# Minibinder mutations against an Oryza leucine-rich repeat protein

The target is the disease resistance R13L4/SHOC-2-like LRR domain-containing protein of Oryza meyeriana var. granulata, possibly a single domain of it: MPSTSPPRENLQSLKLKGELGELPQWIGKLQNLVKLRLEYTKLENPDAAIKVLGALPSLAILHLLEDSFKSGEAGIRLNFRPEDKMFPSLRMLLVSYISELESVKFETGAMPKLELLQFDVSSACRAGFFSGLELLPSLKEFMLDSYSYKDDFMKDLQNQLDKNPNRPILKRY

The starting design is a 71-residue minibinder: MRIKYYRLSDGSEIPDPGADAETDPDIVEIERSDDELDITFVAPVPIEIDDDGNLVIRDRDNPDNSLRVRL

In silico complex, binder last:
Amino acid sequence: MPSTSPPRENLQSLKLKGELGELPQWIGKLQNLVKLRLEYTKLENPDAAIKVLGALPSLAILHLLEDSFKSGEAGIRLNFRPEDKMFPSLRMLLVSYISELESVKFETGAMPKLELLQFDVSSACRAGFFSGLELLPSLKEFMLDSYSYKDDFMKDLQNQLDKNPNRPILKRY
Amino acid sequence: MRIKYYRLSDGSEIPDPGADAETDPDIVEIERSDDELDITFVAPVPIEIDDDGNLVIRDRDNPDNSLRVRL
Repeated sequence: MPSTSPPRENLQSLKLKGELGELPQWIGKLQNLVKLRLEYTKLENPDAAIKVLGALPSLAILHLLEDSFKSGEAGIRLNFRPEDKMFPSLRMLLVSYISELESVKFETGAMPKLELLQFDVSSACRAGFFSGLELLPSLKEFMLDSYSYKDDFMKDLQNQLDKNPNRPILKRY
Repeated sequence: MRIKYYRLSDGSEIPDPGADAETDPDIVEIERSDDELDITFVAPVPIEIDDDGNLVIRDRDNPDNSLRVRL
């Protein structure tokens, strides 16, 4: 059947590669969206973008790639809060090559179905870069690239994963 | 499923520009199917949906230029 009337509502996969500055408002209306990939979008307000994306009821796969967020003087901090049922269906989060990413935090209740985290982060990251990984109730696997990271970063990461009741596996790729 | 390329400056569909699609600010690449939409562009552009359900892409630096694609 050709989709000639509101095809946006049936969209299951969206990839945007290019500078937007802010998420288009129609993205928040995509009730059936399962996969979203953003690259070079240079979103100016990470918290505002996360709030919109986190409310999507069917989103299962989120890829935040190179320059997805625009960095200011203070760098980029990603905080995933439980408000408004943050990412209720999300099963995979990939974060790759976001320059000036300074921290990633997961609060209790966020991403209740998340099973796979995959990160490419700076080799300069120190202990405290990640927080709350022990709170992710469905986490099964954490994938980290093969860079040579600082000892304190790696120990902190493994300690959080060891404290997670699911005993998620740390894989290097 | 076919990838189509458009020129923002006049809205015309153009042949595959090769690697220029990732560097030329006048080119928009669109791949779509019934349930998938992939858009690649260089120029900073607002991406909108009009009342008829068409994808509308405007060049912020040259707002008189717009690309309208039926989804």

Binder strand 3 pairs through backbone hydrogen bonds with the target strand running from Ser13 to Lys17. Nearby, binder strand 4 lies against target Leu20 and Trp26. All structures and binding effects described here are computed, not measured.

## Ile47→Val

Introduced into the binder, Ile47→Val lowers the predicted affinity. Ile47, on strand 4, packs against target Leu20 and Trp26 and hydrogen-bonds to Trp26 through its backbone. Valine keeps only the Leu20 contact. Binder Leu55 and Leu71 now reach Trp26, but apparently cannot compensate for the shorter side chain.

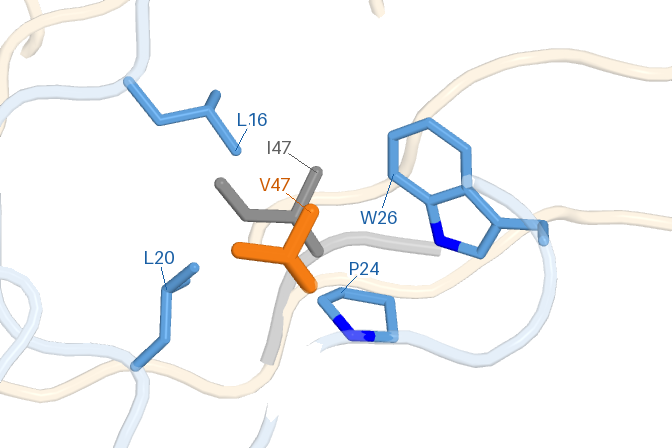
Ile47→Val beside target Leu20 and Trp26, with the old side chain gray, the new one orange and target residues blue. In every panel, a dashed line is a polar contact in that particular model; the text follows the consensus of the predictions, so the two can differ.

## Leu37→Phe + Phe41→Ile

Variant Leu37→Phe + Phe41→Ile is modelled as a severely compromised binder, with no reliable docking position. On strand 3, Leu37 normally meets target Leu11 and Leu14, while Phe41 covers Lys17 through Leu20. Crowding at the first site or lost coverage at the second could be responsible.

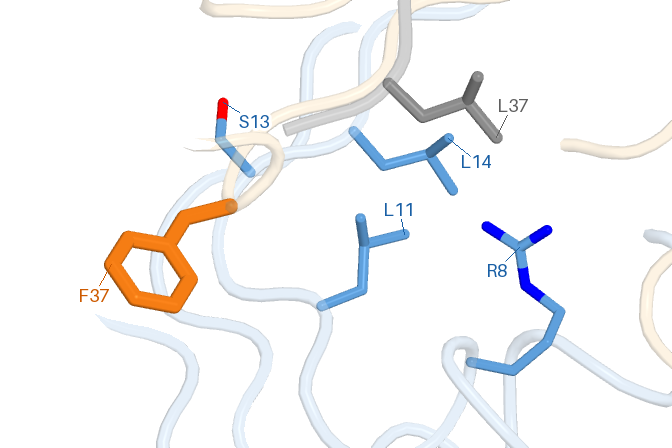
Leu37→Phe, overlaid on the earlier pose, near target Leu11 and Leu14.

## Val42→Ala

The Val42→Ala variant is predicted to bind about as well as the best design so far. Neither residue makes a lasting target contact from this loop, which probably explains the tolerance.

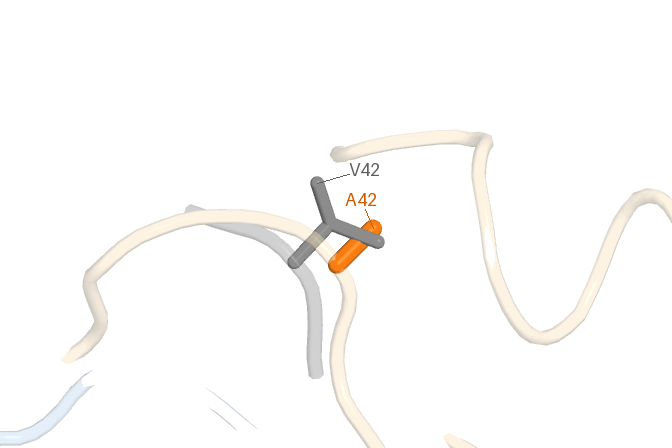
Val42→Ala, with no target residue close enough to draw.

## Phe41→Leu

Phe41→Leu reduces the computed affinity. The backbone bond to target Lys17 survives, but the packing along Lys17, Gly18, Glu19 and Leu20 disappears, suggesting that this stretch needs the broad aromatic ring. Binder Glu22 also loses its salt bridge to Lys17, while binder Asp38 gains one to Lys15.

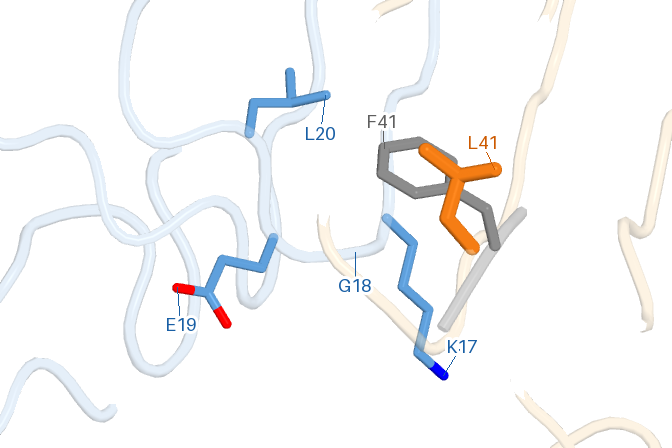
Phe41→Leu beside target Lys17 through Leu20.

## Leu37→Arg + Arg60→Leu

Variant Leu37→Arg + Arg60→Leu is predicted to be a far poorer binder, and its placement is uncertain. Loop residue Arg60 only grazes target Leu20, so the likelier cause is the charge introduced at position 37, against hydrophobic target Leu11 and Leu14.

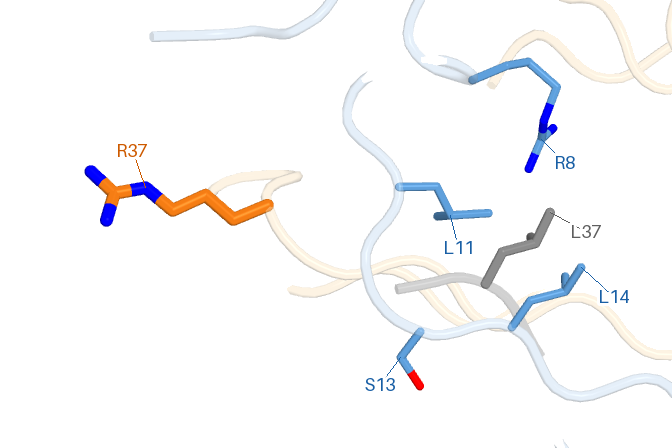
Leu37→Arg, overlaid on the earlier pose, near target Arg8, Leu11 and Leu14.

## Asp38→Asn + Val45→Ile

The Asp38→Asn + Val45→Ile variant is expected to roughly match the best design so far. Asn38, on strand 3, rests against target Lys15 as aspartate does. On strand 4, a marginal contact at position 45 becomes a backbone hydrogen bond to target Glu19, but the bridge from binder Glu22 to Lys17 is lost.

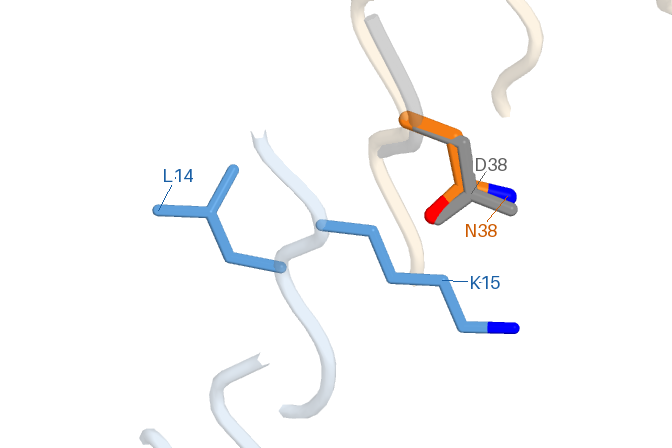
Asp38→Asn beside target Leu14 and Lys15.

## Leu71→Asn

Introducing Leu71→Asn weakens predicted binding. The binder's terminal leucine packs against target Pro7, which asparagine scarcely reaches. A polar amide is plausibly a poorer partner for the nonpolar proline ring. The salt bridges also shift as they do with Phe41→Leu.

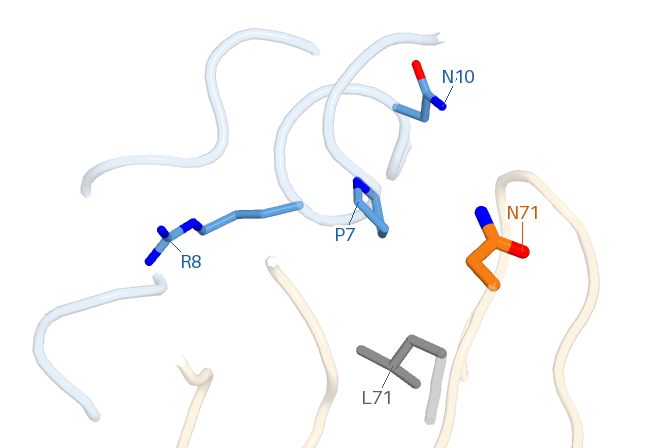
Leu71→Asn near target Pro7, Arg8 and Asn10.

## Glu22→Gln + Pro44→Ile

Variant Glu22→Gln + Pro44→Ile is computed to bind far less well, with no dependable pose. Glutamine removes the helix 1 charge that pairs with target Lys17, and isoleucine replaces a rigid loop proline that lies against target Glu19. Their effects cannot be separated.

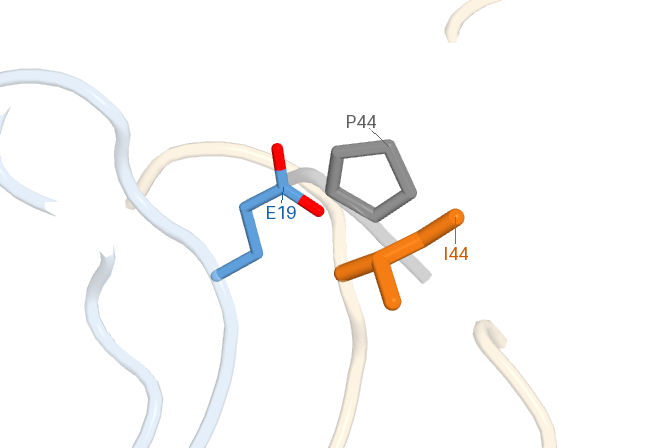
Pro44→Ile, overlaid on the earlier pose, near target Glu19.

## Phe41→Ser

The Phe41→Ser variant is predicted to bind less well than the best design so far. Small, polar serine retains only the backbone bond to target Lys17. The binder shifts and its Glu22 salt bridge breaks, again suggesting that the ring helps seat strand 3.

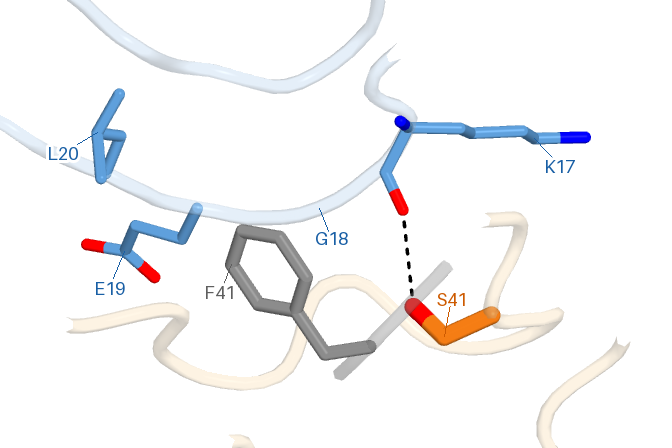
Phe41→Ser beside target Lys17 through Leu20.

## Asp38→Asn

Introduced alone, Asp38→Asn greatly improves the predicted affinity, and this becomes the best design so far. Both side chains pack against target Lys15, so that contact does not explain why removing a negative charge beside a lysine helps. Comparison with the earlier double mutant suggests that Val45→Ile offsets the gain.

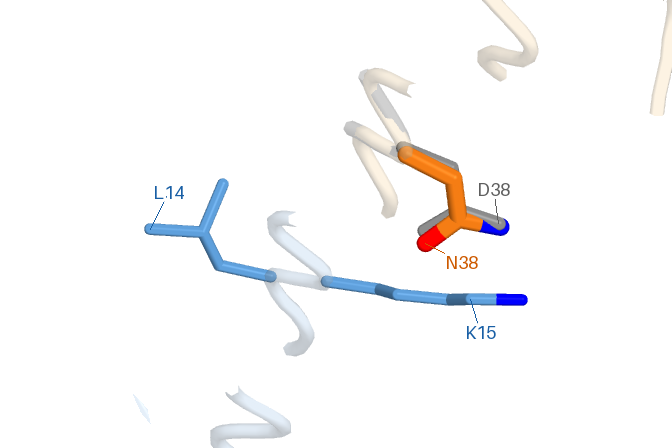
Asp38→Asn next to target Leu14 and Lys15.

## Thr40→Ser

Variant Thr40→Ser, built on the Asn38 design, is modelled as a weaker binder. Threonine on strand 3 packs against target Lys17, whereas serine hardly meets it. The missing methyl group probably supplies that packing.

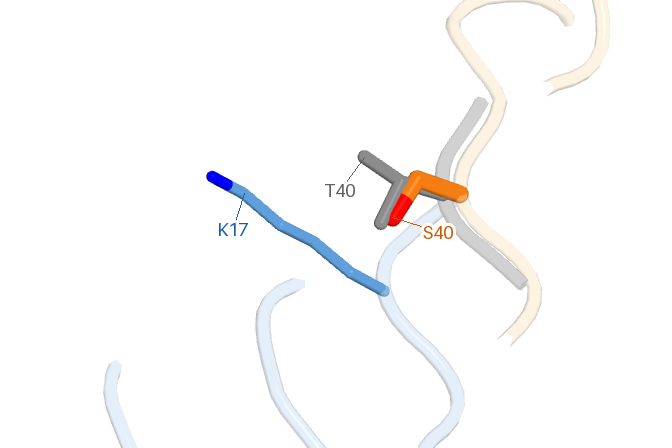
Thr40→Ser beside target Lys17.

## Phe41→Leu with Asn38 in place

The Phe41→Leu variant of the Asn38 design is expected to bind much less well than its parent. Packing from target Lys17 to Leu20 again vanishes, as does a backbone bond that the parent makes between binder Val45 and target Glu19. The ring may therefore also help position strand 4.

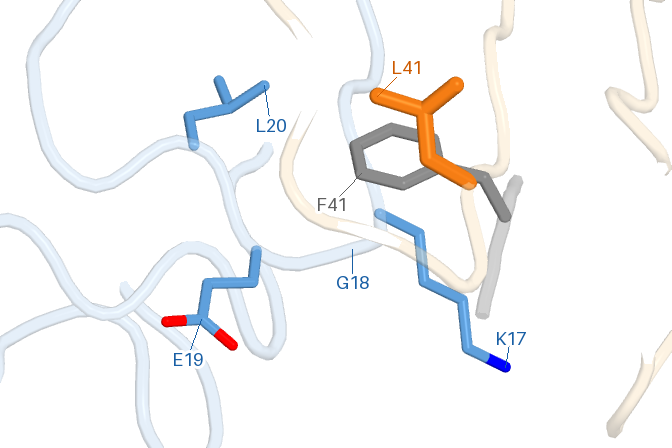
Phe41→Leu near target Lys17, Gly18, Glu19 and Leu20.

## Asp20→Ala + Thr40→Ser

Together, Asp20→Ala + Thr40→Ser lower the predicted affinity. Binder position 20, in helix 1, has no persistent target contact with either residue. Ser40 again loses most of the packing on target Lys17, so the result resembles that of Thr40→Ser alone.

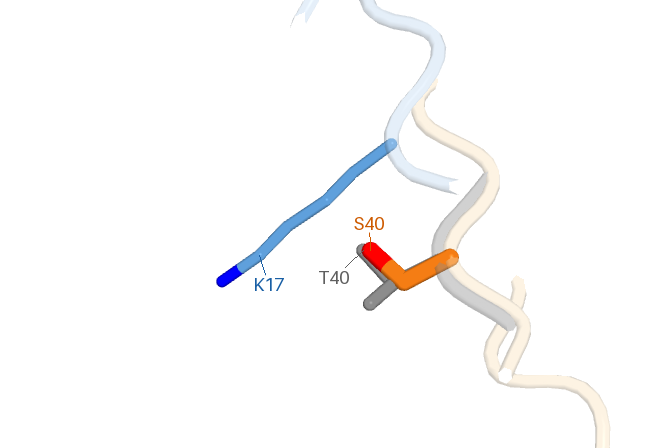
Thr40→Ser next to target Lys17.

## Ile3→Val + Glu29→Gln

Variant Ile3→Val + Glu29→Gln is modelled as an improved binder, and both mutations are carried forward. These positions, on strands 1 and 2, make no steady target contact, and binder Ile49 even loses its packing on target Arg8. The contacts do not account for the gain.

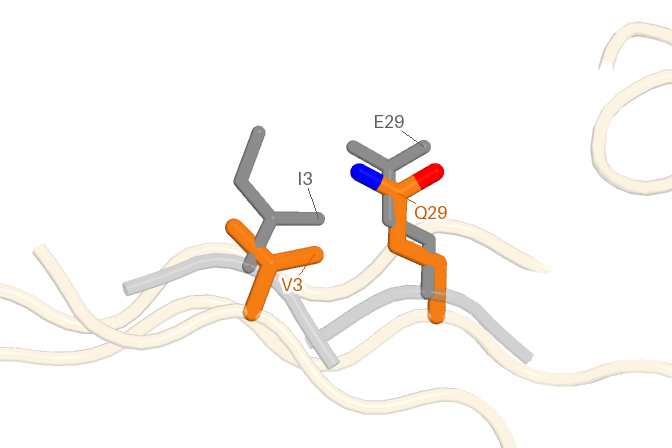
Ile3→Val and Glu29→Gln, with no target residue close enough to draw.

## Val45→Ile + Ile49→Val

The Val45→Ile + Ile49→Val variant is predicted to bind far less well than the best design so far. Position 49, on strand 4, still packs against target Pro7 and Trp26, but position 45 loses its backbone bond to Glu19. Ile45 makes that bond in the earlier double mutant, so isoleucine does not itself preclude it, and either mutation may contribute.

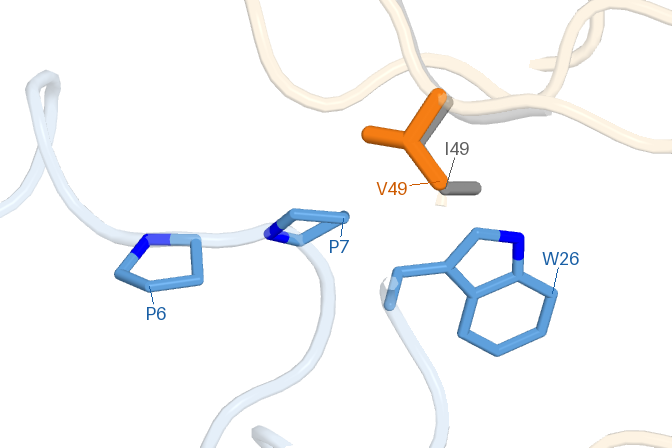
Ile49→Val near target Pro6, Pro7 and Trp26.

## Thr40→Ser + Pro46→Thr

Introduced into the binder, Thr40→Ser + Pro46→Thr raises the computed affinity, and both mutations are kept. Ser40 again has little contact with target Lys17, and position 46 has no steady contact before or after. Replacing proline may ease the geometry of strand 4, but Pro46→Thr is not tested alone, and the parent differs from that of the earlier Ser40 designs.

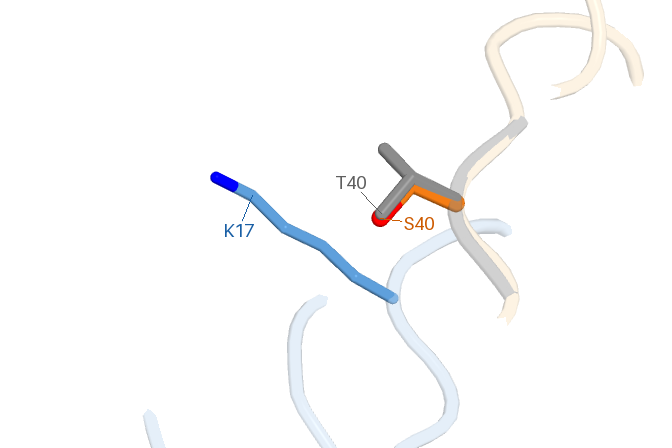
Thr40→Ser alongside target Lys17.

## Glu36→Asp

Variant Glu36→Asp is predicted to be about equivalent to the best design so far and is not retained. Both acidic residues pack against target Ser13 from strand 3, so the extra length of glutamate appears unnecessary.

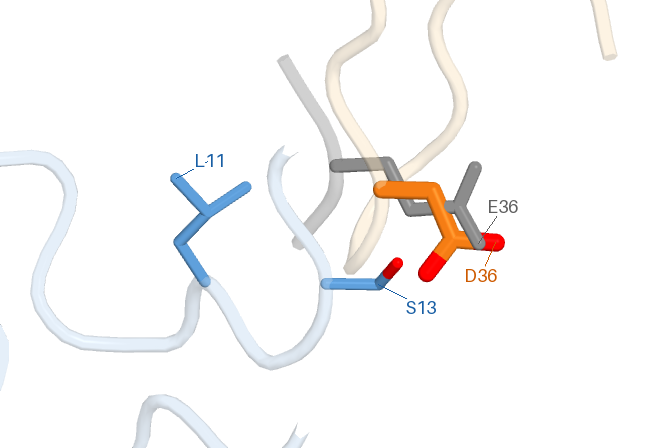
Glu36→Asp near target Leu11 and Ser13.

## Ile39→Asp + Arg60→Tyr

The Ile39→Asp + Arg60→Tyr variant is expected to bind far less well, and no trustworthy complex emerges. Ile39, in the middle of strand 3, packs against target Leu16 and makes backbone bonds to Lys15 and Lys17. Burying a carboxylate there is probably costly, although a contribution from position 60, which only brushes target Glu19 through Gly21, is not excluded.

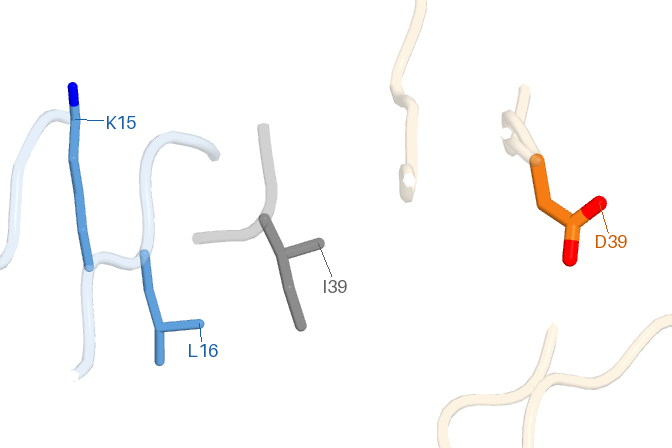
Ile39→Asp, overlaid on the earlier pose, near target Lys15 and Leu16.

## The final design and the target's preferences

The best design overall carries Ile3→Val + Glu29→Gln + Asp38→Asn + Thr40→Ser + Pro46→Thr: MRVKYYRLSDGSEIPDPGADAETDPDIVQIERSDDELNISFVAPVTIEIDDDGNLVIRDRDNPDNSLRVRL

Its interface is modelled with confidence, and its predicted binding is far better than that of the starting design.

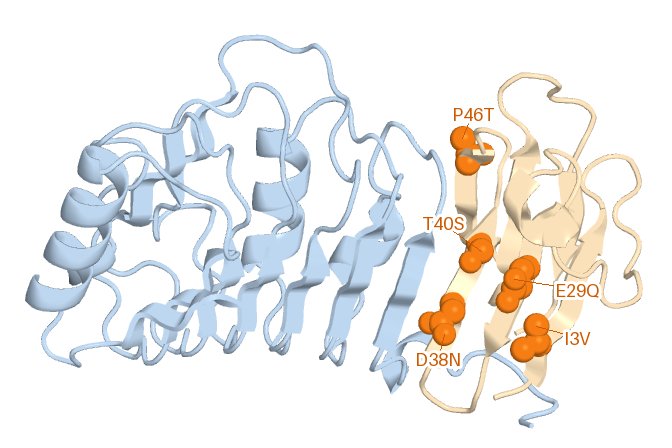
The final complex, with the target pale blue, the binder pale orange and the mutated side chains as orange spheres.

The predictions favor a binder whose backbone, at positions 35, 37, 39 and 41, pairs with target Gln12 through Lys17, supported by a bond from Val45 to target Glu19. They favor aromatic Phe41 over target Lys17 through Leu20, Ile47 against Leu20 and Trp26, nonpolar Leu71 near Pro7 and Arg8, and neutral Asn38 beside Lys15. Aliphatic Leu37 and Ile39 appear to suit the target's strand leucines, although both are changed only in double mutants.

Binder positions 36 and 42 tolerate the conservative changes tried, and the Glu22 salt bridge is absent from the final interface. The predictions argue against smaller side chains at 41 and 47, a polar residue at 71, Ser40 on its own and, less directly, Ile45 or a charge at 37 or 39.